The binder covers a largely helical surface of a zinc finger DksA/TraR C4-type domain-containing protein. One stretch of this surface presents glutamates and small alanines, while another mixes glutamines and charged residues with methionine, leucine and tyrosine. The binder is an antibody Fv, numbered sequentially along each chain rather than by an antibody convention. All structures and binding effects described here come from computational prediction, not from experiment.

Target sequence: MDASQIKALKEKVQAMLKELEAELHASAGDEAVVTLDTSIGRLSRMDAMQQQQMALELKRRKEQYRLRLENALKRIDQGTYGRCGRCKGLITAERLEIQPDAVLCVRCAAPKYR

Starting design: VH: QVQLQESGPGLVKPSETLSLTCTVSGFLHYLDTIHWVRQAPGKGLEWLGVINSDGLTLYNTPFTSRLTISVDTSKNQFSLKLSSVTAADTAVYYCARTMFYYFDHWGQGTLVTVSS VL: EIVLTQSPDFQSVTPKEKVTITCRASQSLRGPVHWYQQKPDQSPKLLIKHTSTLVSGIPSRFSGSGSGTDFTLTINSLEAEDAATYYCQQSHNMPYTFGQGTKLEIK

Predicted structure:
Amino acid sequence: MDASQIKALKEKVQAMLKELEAELHASAGDEAVVTLDTSIGRLSRMDAMQQQQMALELKRRKEQYRLRLENALKRIDQGTYGRCGRCKGLITAERLEIQPDAVLCVRCAAPKYR
Amino acid sequence: QVQLQESGPGLVKPSETLSLTCTVSGFLHYLDTIHWVRQAPGKGLEWLGVINSDGLTLYNTPFTSRLTISVDTSKNQFSLKLSSVTAADTAVYYCARTMFYYFDHWGQGTLVTVSS
Amino acid sequence: EIVLTQSPDFQSVTPKEKVTITCRASQSLRGPVHWYQQKPDQSPKLLIKHTSTLVSGIPSRFSGSGSGTDFTLTINSLEAEDAATYYCQQSHNMPYTFGQGTKLEIK
């Protein structure tokens, strides 16, 4: 990738991180603790636990993605961005536009190569 | 880029099951969630539920006994089934996609009429 | 469930005037509110995300603000194409909810 492509991707990742951090901060109450109060029916408790389960899973995935994007910025600053962590070959610009957090090329990320 | 298209029968008889498919074209990120939202004629928007890329679902409380949302990841198809329908279930049904908490990609919607 | 109450339900407005639509939440929100425009026979269109962030391609006459229980959408010089129904949406907790809508018509 040339320097202008890397700069554009860096700006994209920075914007995505800013939005993602705002989303994570705004959703801090989504994982509210479910109380198992005996006055609440069994089905109502199951519904509340399912809401908590979905909220926690979405938050967990977004926190993981935040860490991956932060790592991508670190790799850009270190000059190692766009190199596959397994084969050391190039990760295509097209792949990085879709998945800026990618650390493996398409070949090394494919299930048949795991 | 990402496009969504709802499909299914436009007319469903009372007490039967409403069945819709949302076909998603383009790349689905593992953070993507697919939501179903409906709108009765002349009324506002009602959120029905969500499914993530692993098939984990959450339904709006009034629908938990009647609603099933599922995914076929090999076809990028998401299904909605609403059982025991009545005239109150007549609406335009939308699927919507997001990586975040706002709906930036909507299908065109499909009208389902519940009538005998 | 978080109830969002919009005001007004309906407003007939003159072009070039400033329009303010309010969205009040039934409890204090730590999360943002998002705004949608819907024209007849069309899907909703996102205008404002994260309470105040204008979506790319949306005219700068649209703006959003608010926190806690009170949020607003402002159209700073109404144009004829802005005749539509407007919805707020909360993303503080699932289930996500929408306001009942505000219909704007041009005089």

Each variant is built on, and compared with, the best design so far, called the reference.

## Variant 1: heavy-chain positions 30 and 99

If the binder undergoes heavy-chain p.Tyr30Asp and p.Met99Asp, its complex is predicted to form far less readily. In the reference, both residues rest against target Tyr65, and Tyr30 also hydrogen-bonds to target Arg68 and, through the backbone, Arg61. The variant cannot be placed reliably on the target, so its contacts are unknown. Two carboxylates are plausibly poor substitutes for nonpolar packing around an aromatic ring. The starting design remains the reference.

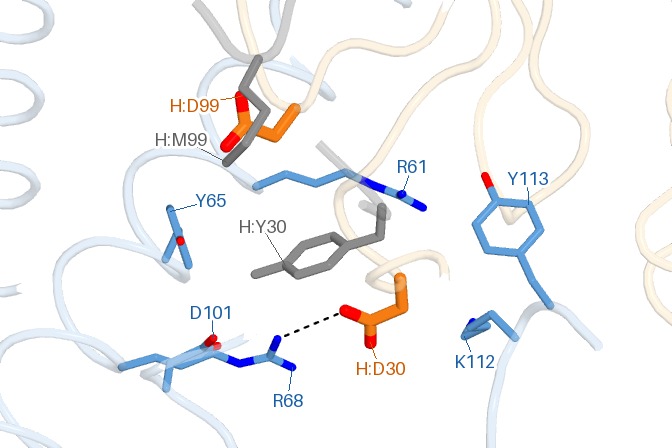
Heavy-chain p.Tyr30Asp and p.Met99Asp, with old side chains in gray, new ones in orange, and target residues including Arg61, Tyr65 and Arg68 in blue. The close-ups each come from a single predicted structure, whose polar contacts are dashed; the text goes by what most predictions agree on, which may be fewer bonds.

## Variant 2: heavy-chain positions 58 and 99

Heavy-chain p.Leu58Phe with p.Met99Tyr probably makes no difference to predicted binding. The leucine touches target Gln50, Gln51 and Met54, whereas phenylalanine keeps only Gln51. The new tyrosine merely grazes target Tyr65, where methionine packs. An added contact between heavy-chain Asn52 and target Met54 may partly compensate. Neither mutation is kept.

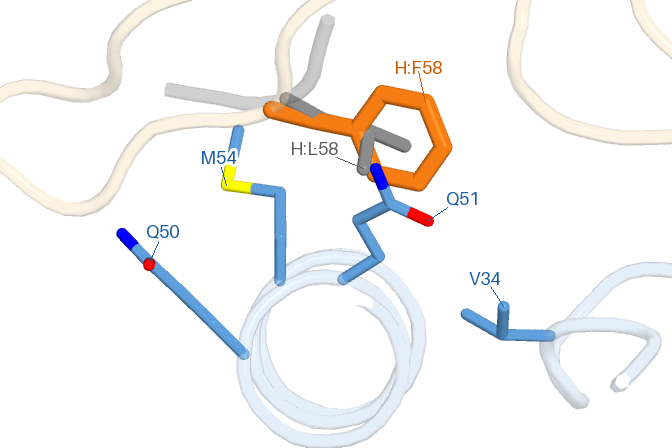
Heavy-chain p.Leu58Phe beside target Gln50, Gln51 and Met54.

## Variant 3: light-chain positions 31 and 50

Here is the call for light-chain p.Gly31Val with p.His50Ala: predicted binding is down. Valine adds packing against target Ala26 and Ser27, but alanine gives up the histidine's hydrogen bond to target Glu19 and its contacts with Glu19 and Glu23. Depriving these glutamates of a polar partner is a plausible cost, although valine may also contribute. The reference stands.

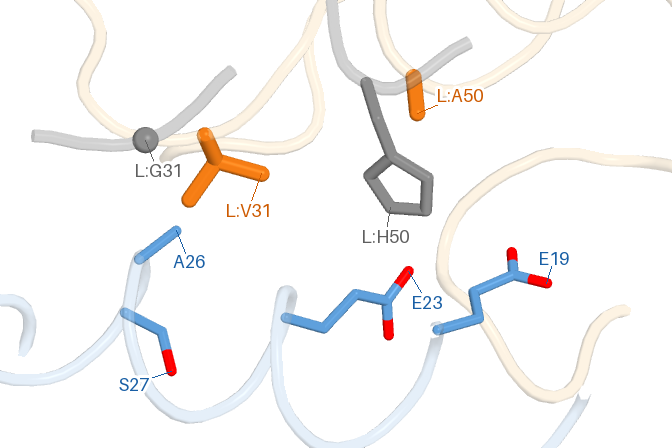
Light-chain p.His50Ala and p.Gly31Val with target Glu19, Glu23, Ala26 and Ser27.

## Variant 4: heavy-chain position 56

With heavy-chain p.Leu56Lys, the complex is expected to form about as readily. This CDR-H2 leucine lies across target Gln53, Met54 and Glu57. Lysine only brushes Met54 and forms no salt bridge with Glu57, so the lost packing appears dispensable and the added charge unused. Leucine stays.

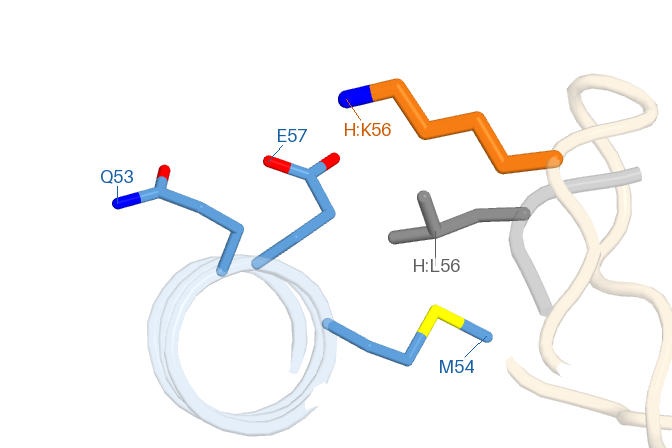
Heavy-chain p.Leu56Lys near target Gln53, Met54 and Glu57.

## Variant 5: heavy-chain positions 29 and 30

Heavy-chain p.His29Ser with p.Tyr30Met probably improves binding, as modelled. Serine loses the histidine's contact with target Tyr65. Methionine lacks the tyrosine's hydrogen bond to target Arg68, but keeps the backbone bond to Arg61 and lies against Arg61 and Gln64 as well as Tyr65. A flexible nonpolar chain may fit these long side chains better than a rigid ring, though neither mutation is tested alone. This variant becomes the reference.

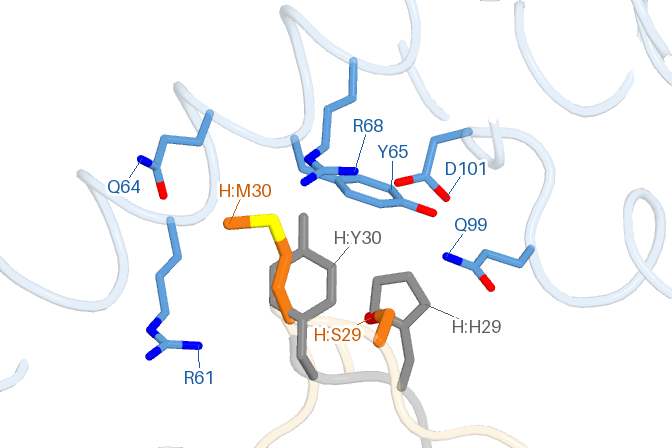
Heavy-chain p.Tyr30Met and p.His29Ser with target Arg61, Gln64, Tyr65 and Arg68.

## Variant 6: heavy-chain positions 31 and 101

For heavy-chain p.Leu31Asp with p.Tyr101Phe, the prediction is that binding is down. Leucine contacts target Arg61, Lys62 and Tyr65. Aspartate retains Tyr65 and forms a salt bridge with target Arg68, but approaches the like charge of target Asp101. Phenylalanine, lacking a hydroxyl, loses the hydrogen bond to target Lys62. The binder also shifts, and heavy-chain Met30 loses some packing. These costs seem to outweigh the salt bridge, and both mutations are dropped.

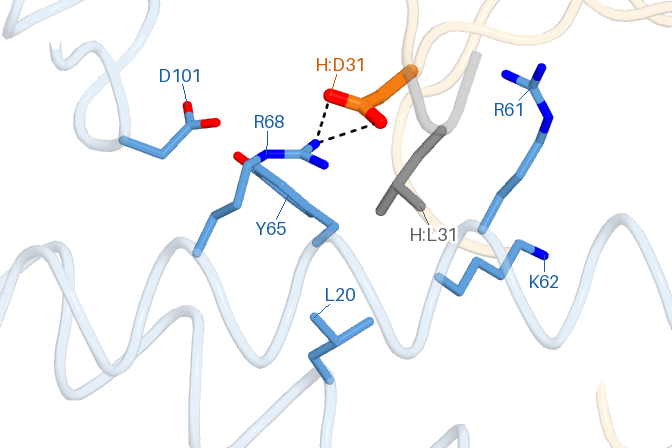
Heavy-chain p.Leu31Asp among target Arg61, Lys62, Tyr65, Arg68 and Asp101.

## Variant 7: heavy-chain positions 30 and 56

If the binder takes on heavy-chain p.Met30Glu and p.Leu56Phe, the complex is predicted to form far less readily. In the reference, methionine lies along target Arg61, Gln64 and Tyr65, and leucine against target Met54 and Glu57. No dependable arrangement emerges for the variant. As in variant 1, an acid at heavy-chain position 30 is suspect, but the bulky phenylalanine cannot be cleared. The reference is unchanged.

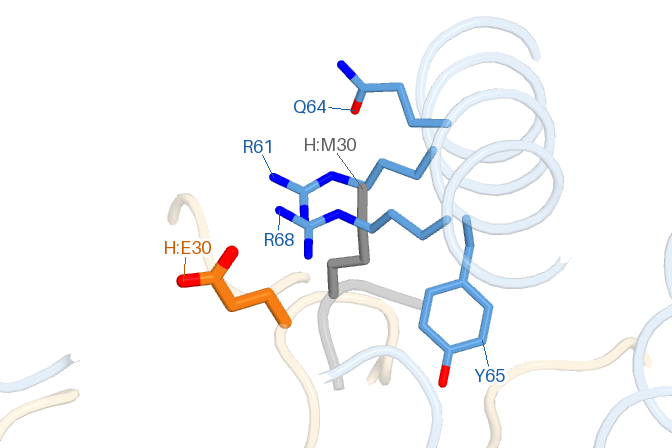
Heavy-chain p.Met30Glu, overlaid on the earlier design's pose, with target Arg61, Gln64, Tyr65 and Arg68.

## Variant 8: heavy-chain positions 29 and 58

Heavy-chain p.Ser29His with p.Leu58Ala is expected to improve binding. Where serine makes no lasting contact, the restored histidine touches and hydrogen-bonds to target Tyr65. Alanine preserves the leucine's contacts with target Gln50, Gln51 and Met54. Nearby, heavy-chain Tyr59 gains a backbone hydrogen bond to Gln51, and heavy-chain Thr33 and Asn52 reach target Leu58 and Met54, respectively. The smaller side chain may let CDR-H2 settle closer, but the credit belongs to the pair, and both enter the reference.

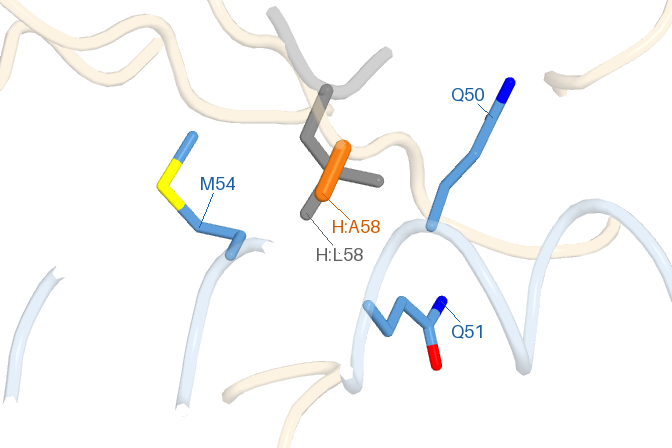
Heavy-chain p.Leu58Ala beside target Gln50, Gln51 and Met54.

## Variant 9: heavy-chain position 101

Here is the call for heavy-chain p.Tyr101Ser: computed binding is up. This CDR-H3 tyrosine leans on target Glu23, Leu58 and Lys62, whereas serine hydrogen-bonds to Glu23 through both backbone and side chain. Heavy-chain Met99 now reaches target Met16, and light-chain Pro32 and His50 reach target Ala26 and Ala22. A short hydroxyl donor suits a carboxylate and apparently lets neighbouring loops approach. The gain belongs to this single mutation, which is carried forward.

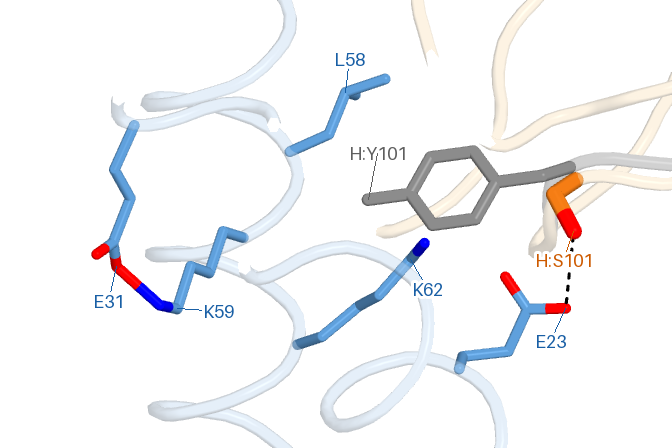
Heavy-chain p.Tyr101Ser with target Glu23, Leu58 and Lys62.

## Variant 10: heavy-chain position 56

After heavy-chain p.Leu56Gly, the complex is predicted to form about as readily. Removing the side chain reduces packing against target Gln53, Met54 and Glu57 to a glancing contact with Met54, while heavy-chain Asn52 picks up target Arg61. As with lysine, the result suggests that this leucine contributes little. Glycine is not adopted.

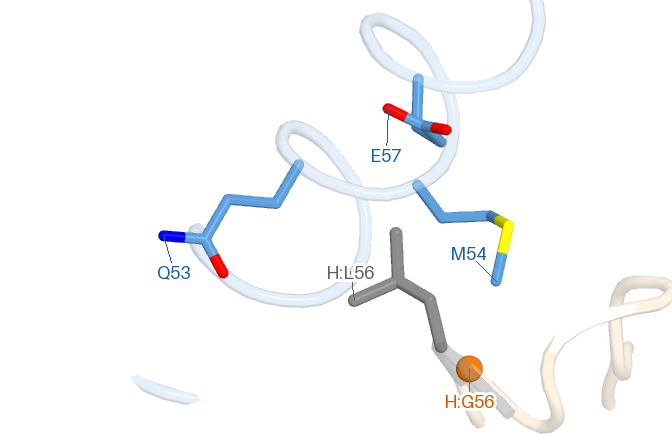
Heavy-chain p.Leu56Gly near target Gln53, Met54 and Glu57.

## Variant 11: heavy-chain 101 and light-chain 31

Heavy-chain p.Ser101Trp with light-chain p.Gly31Met probably impairs binding, according to the prediction. Tryptophan trades the serine's hydrogen bonds to target Glu23 for contact with target Leu58. Methionine spreads over target Glu23, Ala26 and Ser27, and light-chain Arg30 gains a salt bridge to target Asp30, yet heavy-chain Met99 and Phe100 lose target Met16. Bulk at either site may disturb the close fit. Neither mutation is retained.

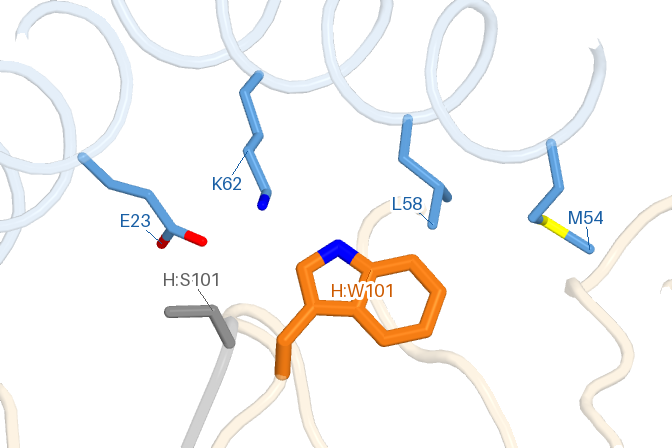
Heavy-chain p.Ser101Trp with target Glu23, Met54, Leu58 and Lys62.

## Variant 12: heavy-chain positions 29 and 100

For heavy-chain p.His29Leu with p.Phe100His, predicted binding is flat. Leucine contacts target Gln99 in place of Tyr65. The new histidine lacks the phenylalanine's contact with target Met16 but hydrogen-bonds to target Glu23, while heavy-chain Ser101 loses its bonds to that glutamate. One donor may simply replace another. The reference stays.

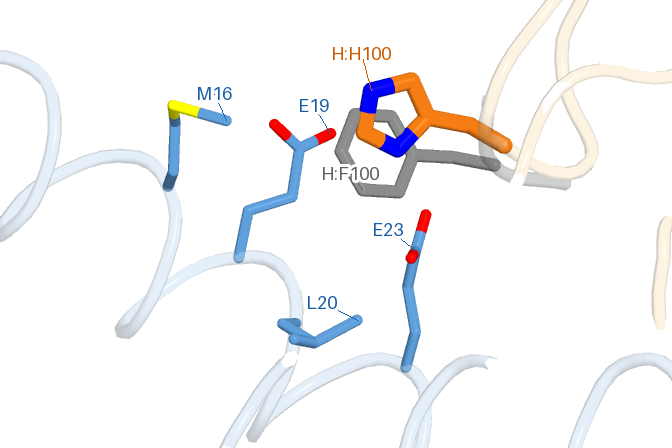
Heavy-chain p.Phe100His beside target Met16, Glu19, Leu20 and Glu23.

## Variant 13: heavy-chain 59 and light-chain 30

If the binder undergoes heavy-chain p.Tyr59Glu and light-chain p.Arg30Asn, its complex is expected to form about as readily. Glutamate keeps the hydrogen bond to target Gln51, consistent with a backbone interaction that needs no particular side chain. Asparagine gives up the arginine's contact with target Ala28 and only skims Ala26, at no evident cost. Neither is carried forward.

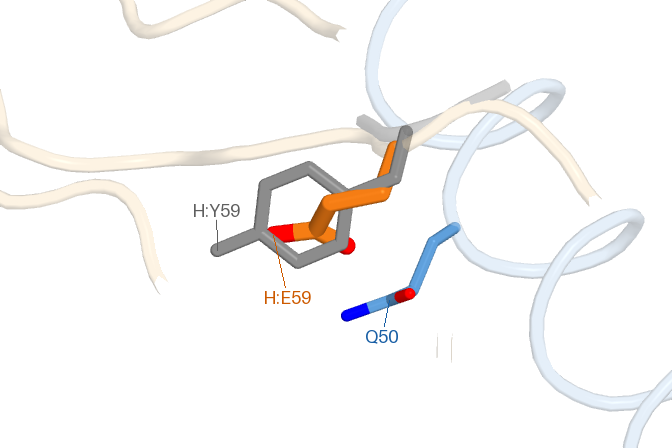
Heavy-chain p.Tyr59Glu near target Gln50.

## Variant 14: heavy-chain positions 29 and 102

Heavy-chain p.His29Gly with p.Tyr102Leu is predicted to impair binding. Each mutation removes a ring that both packs and hydrogen-bonds, the histidine at target Tyr65 and the tyrosine at target Glu19. Glycine holds no stable contact, and leucine scarcely reaches Glu19. Since variants 5 and 12 tolerate losing the histidine, the tyrosine seems the costlier loss, although glycine could also loosen CDR-H1. Both mutations are discarded.

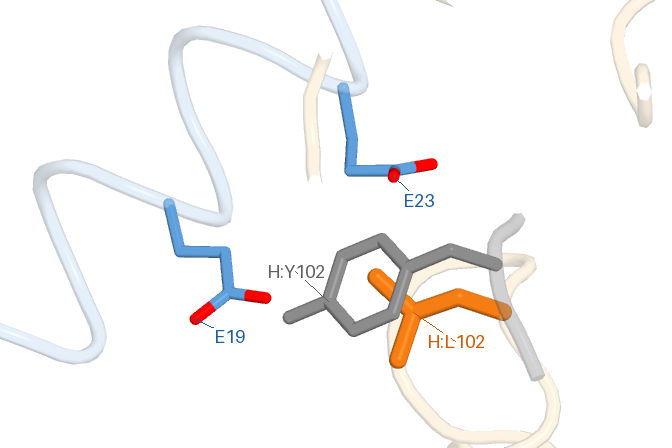
Heavy-chain p.Tyr102Leu with target Glu19 and Glu23.

## Variant 15: position 31 of both chains

The call for heavy-chain p.Leu31Glu with light-chain p.Gly31Tyr is that modelled binding is down. Glutamate forms a salt bridge with target Arg68 but loses the leucine's contact with target Lys62, and heavy-chain Met30 no longer packs against target Arg61 and Gln64. Tyrosine adds contact with target Ala26 and Ser27. The pattern echoes both the acid in variant 6 and the earlier replacements of light-chain Gly31, so either mutation may be responsible. The reference holds.

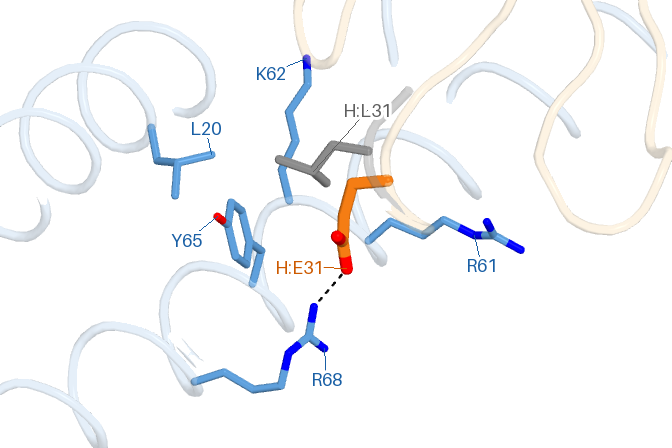
Heavy-chain p.Leu31Glu among target Arg61, Lys62, Tyr65 and Arg68.

## Variant 16: light-chain position 93

With light-chain p.Asn93Met, the complex is predicted to form about as readily. Asparagine hardly meets target Gly29 and Asp30, while methionine settles against Gly29. A glycine offers little surface to bury, which may explain the lack of benefit. Asparagine stays.

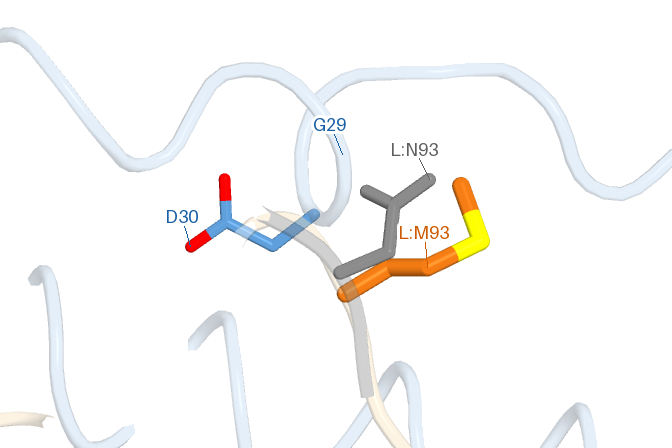
Light-chain p.Asn93Met near target Gly29 and Asp30.

## Variant 17: heavy-chain 31 and light-chain 94

Heavy-chain p.Leu31Val with light-chain p.Met94Phe probably makes no difference to computed binding. Valine preserves the leucine's contacts with target Arg61, Lys62 and Tyr65. Phenylalanine keeps target Gln51 and Met54 and adds Ala55 and Leu58, while heavy-chain His29 loses its hydrogen bond to Tyr65. Both sites seem to tolerate a nonpolar exchange, but neither mutation is kept.

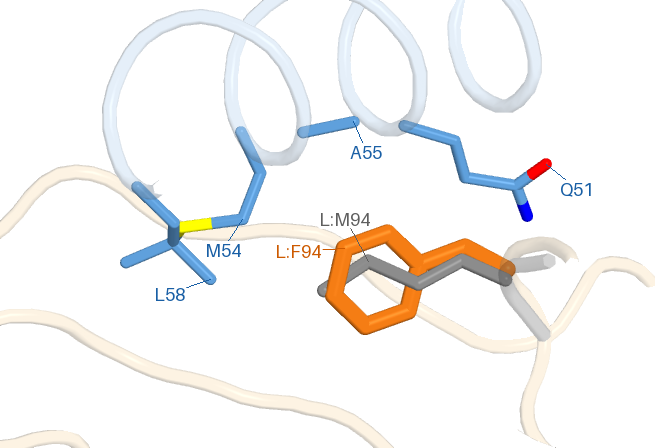
Light-chain p.Met94Phe with target Gln51, Met54, Ala55 and Leu58.

## The resulting design and the target's preferences

The best design overall is variant 9, which is predicted to bind far better than the start. It carries heavy-chain p.Tyr30Met, p.Leu58Ala and p.Tyr101Ser, with the light chain unchanged.

Final design: VH: QVQLQESGPGLVKPSETLSLTCTVSGFLHMLDTIHWVRQAPGKGLEWLGVINSDGLTAYNTPFTSRLTISVDTSKNQFSLKLSSVTAADTAVYYCARTMFSYFDHWGQGTLVTVSS VL: EIVLTQSPDFQSVTPKEKVTITCRASQSLRGPVHWYQQKPDQSPKLLIKHTSTLVSGIPSRFSGSGSGTDFTLTINSLEAEDAATYYCQQSHNMPYTFGQGTKLEIK

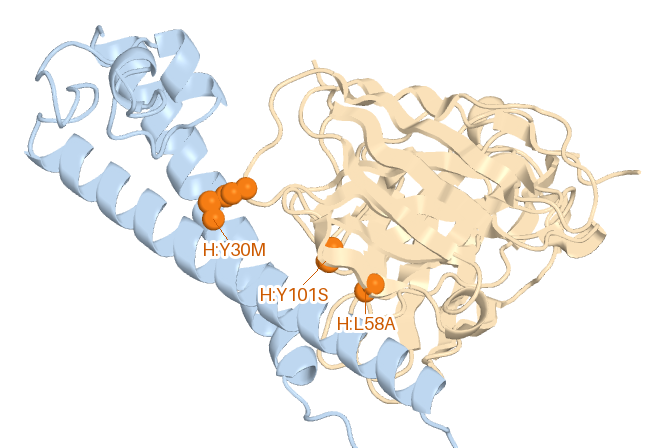
The whole final complex, with the target in pale blue, the binder in pale orange and side chains that differ from the start as orange spheres.

Around target Arg61, Gln64 and Tyr65, the predictions favor nonpolar packing from CDR-H1, with methionine at heavy-chain position 30 and leucine or valine at 31. Acids are best avoided here despite the nearby positive charges: every variant carrying one at either position fares worse, although each includes a second mutation.

At target Glu19 and Glu23, they favor hydrogen-bond donors. Small heavy-chain Ser101 has the clearest support, while paired mutations argue for keeping heavy-chain Tyr102 and light-chain His50. Large rings at heavy-chain position 101 appear less suitable, and light-chain Gly31 is safest left small, though its replacements are never tested alone.

Near target Gln51 and Met54, the favored design has a compact alanine at heavy-chain position 58, a backbone hydrogen bond from 59 and a nonpolar residue at light-chain position 94. Heavy-chain position 56 tolerates lysine or glycine. Across this surface, the predictions favor close fit and well-placed polar groups over added bulk or charge.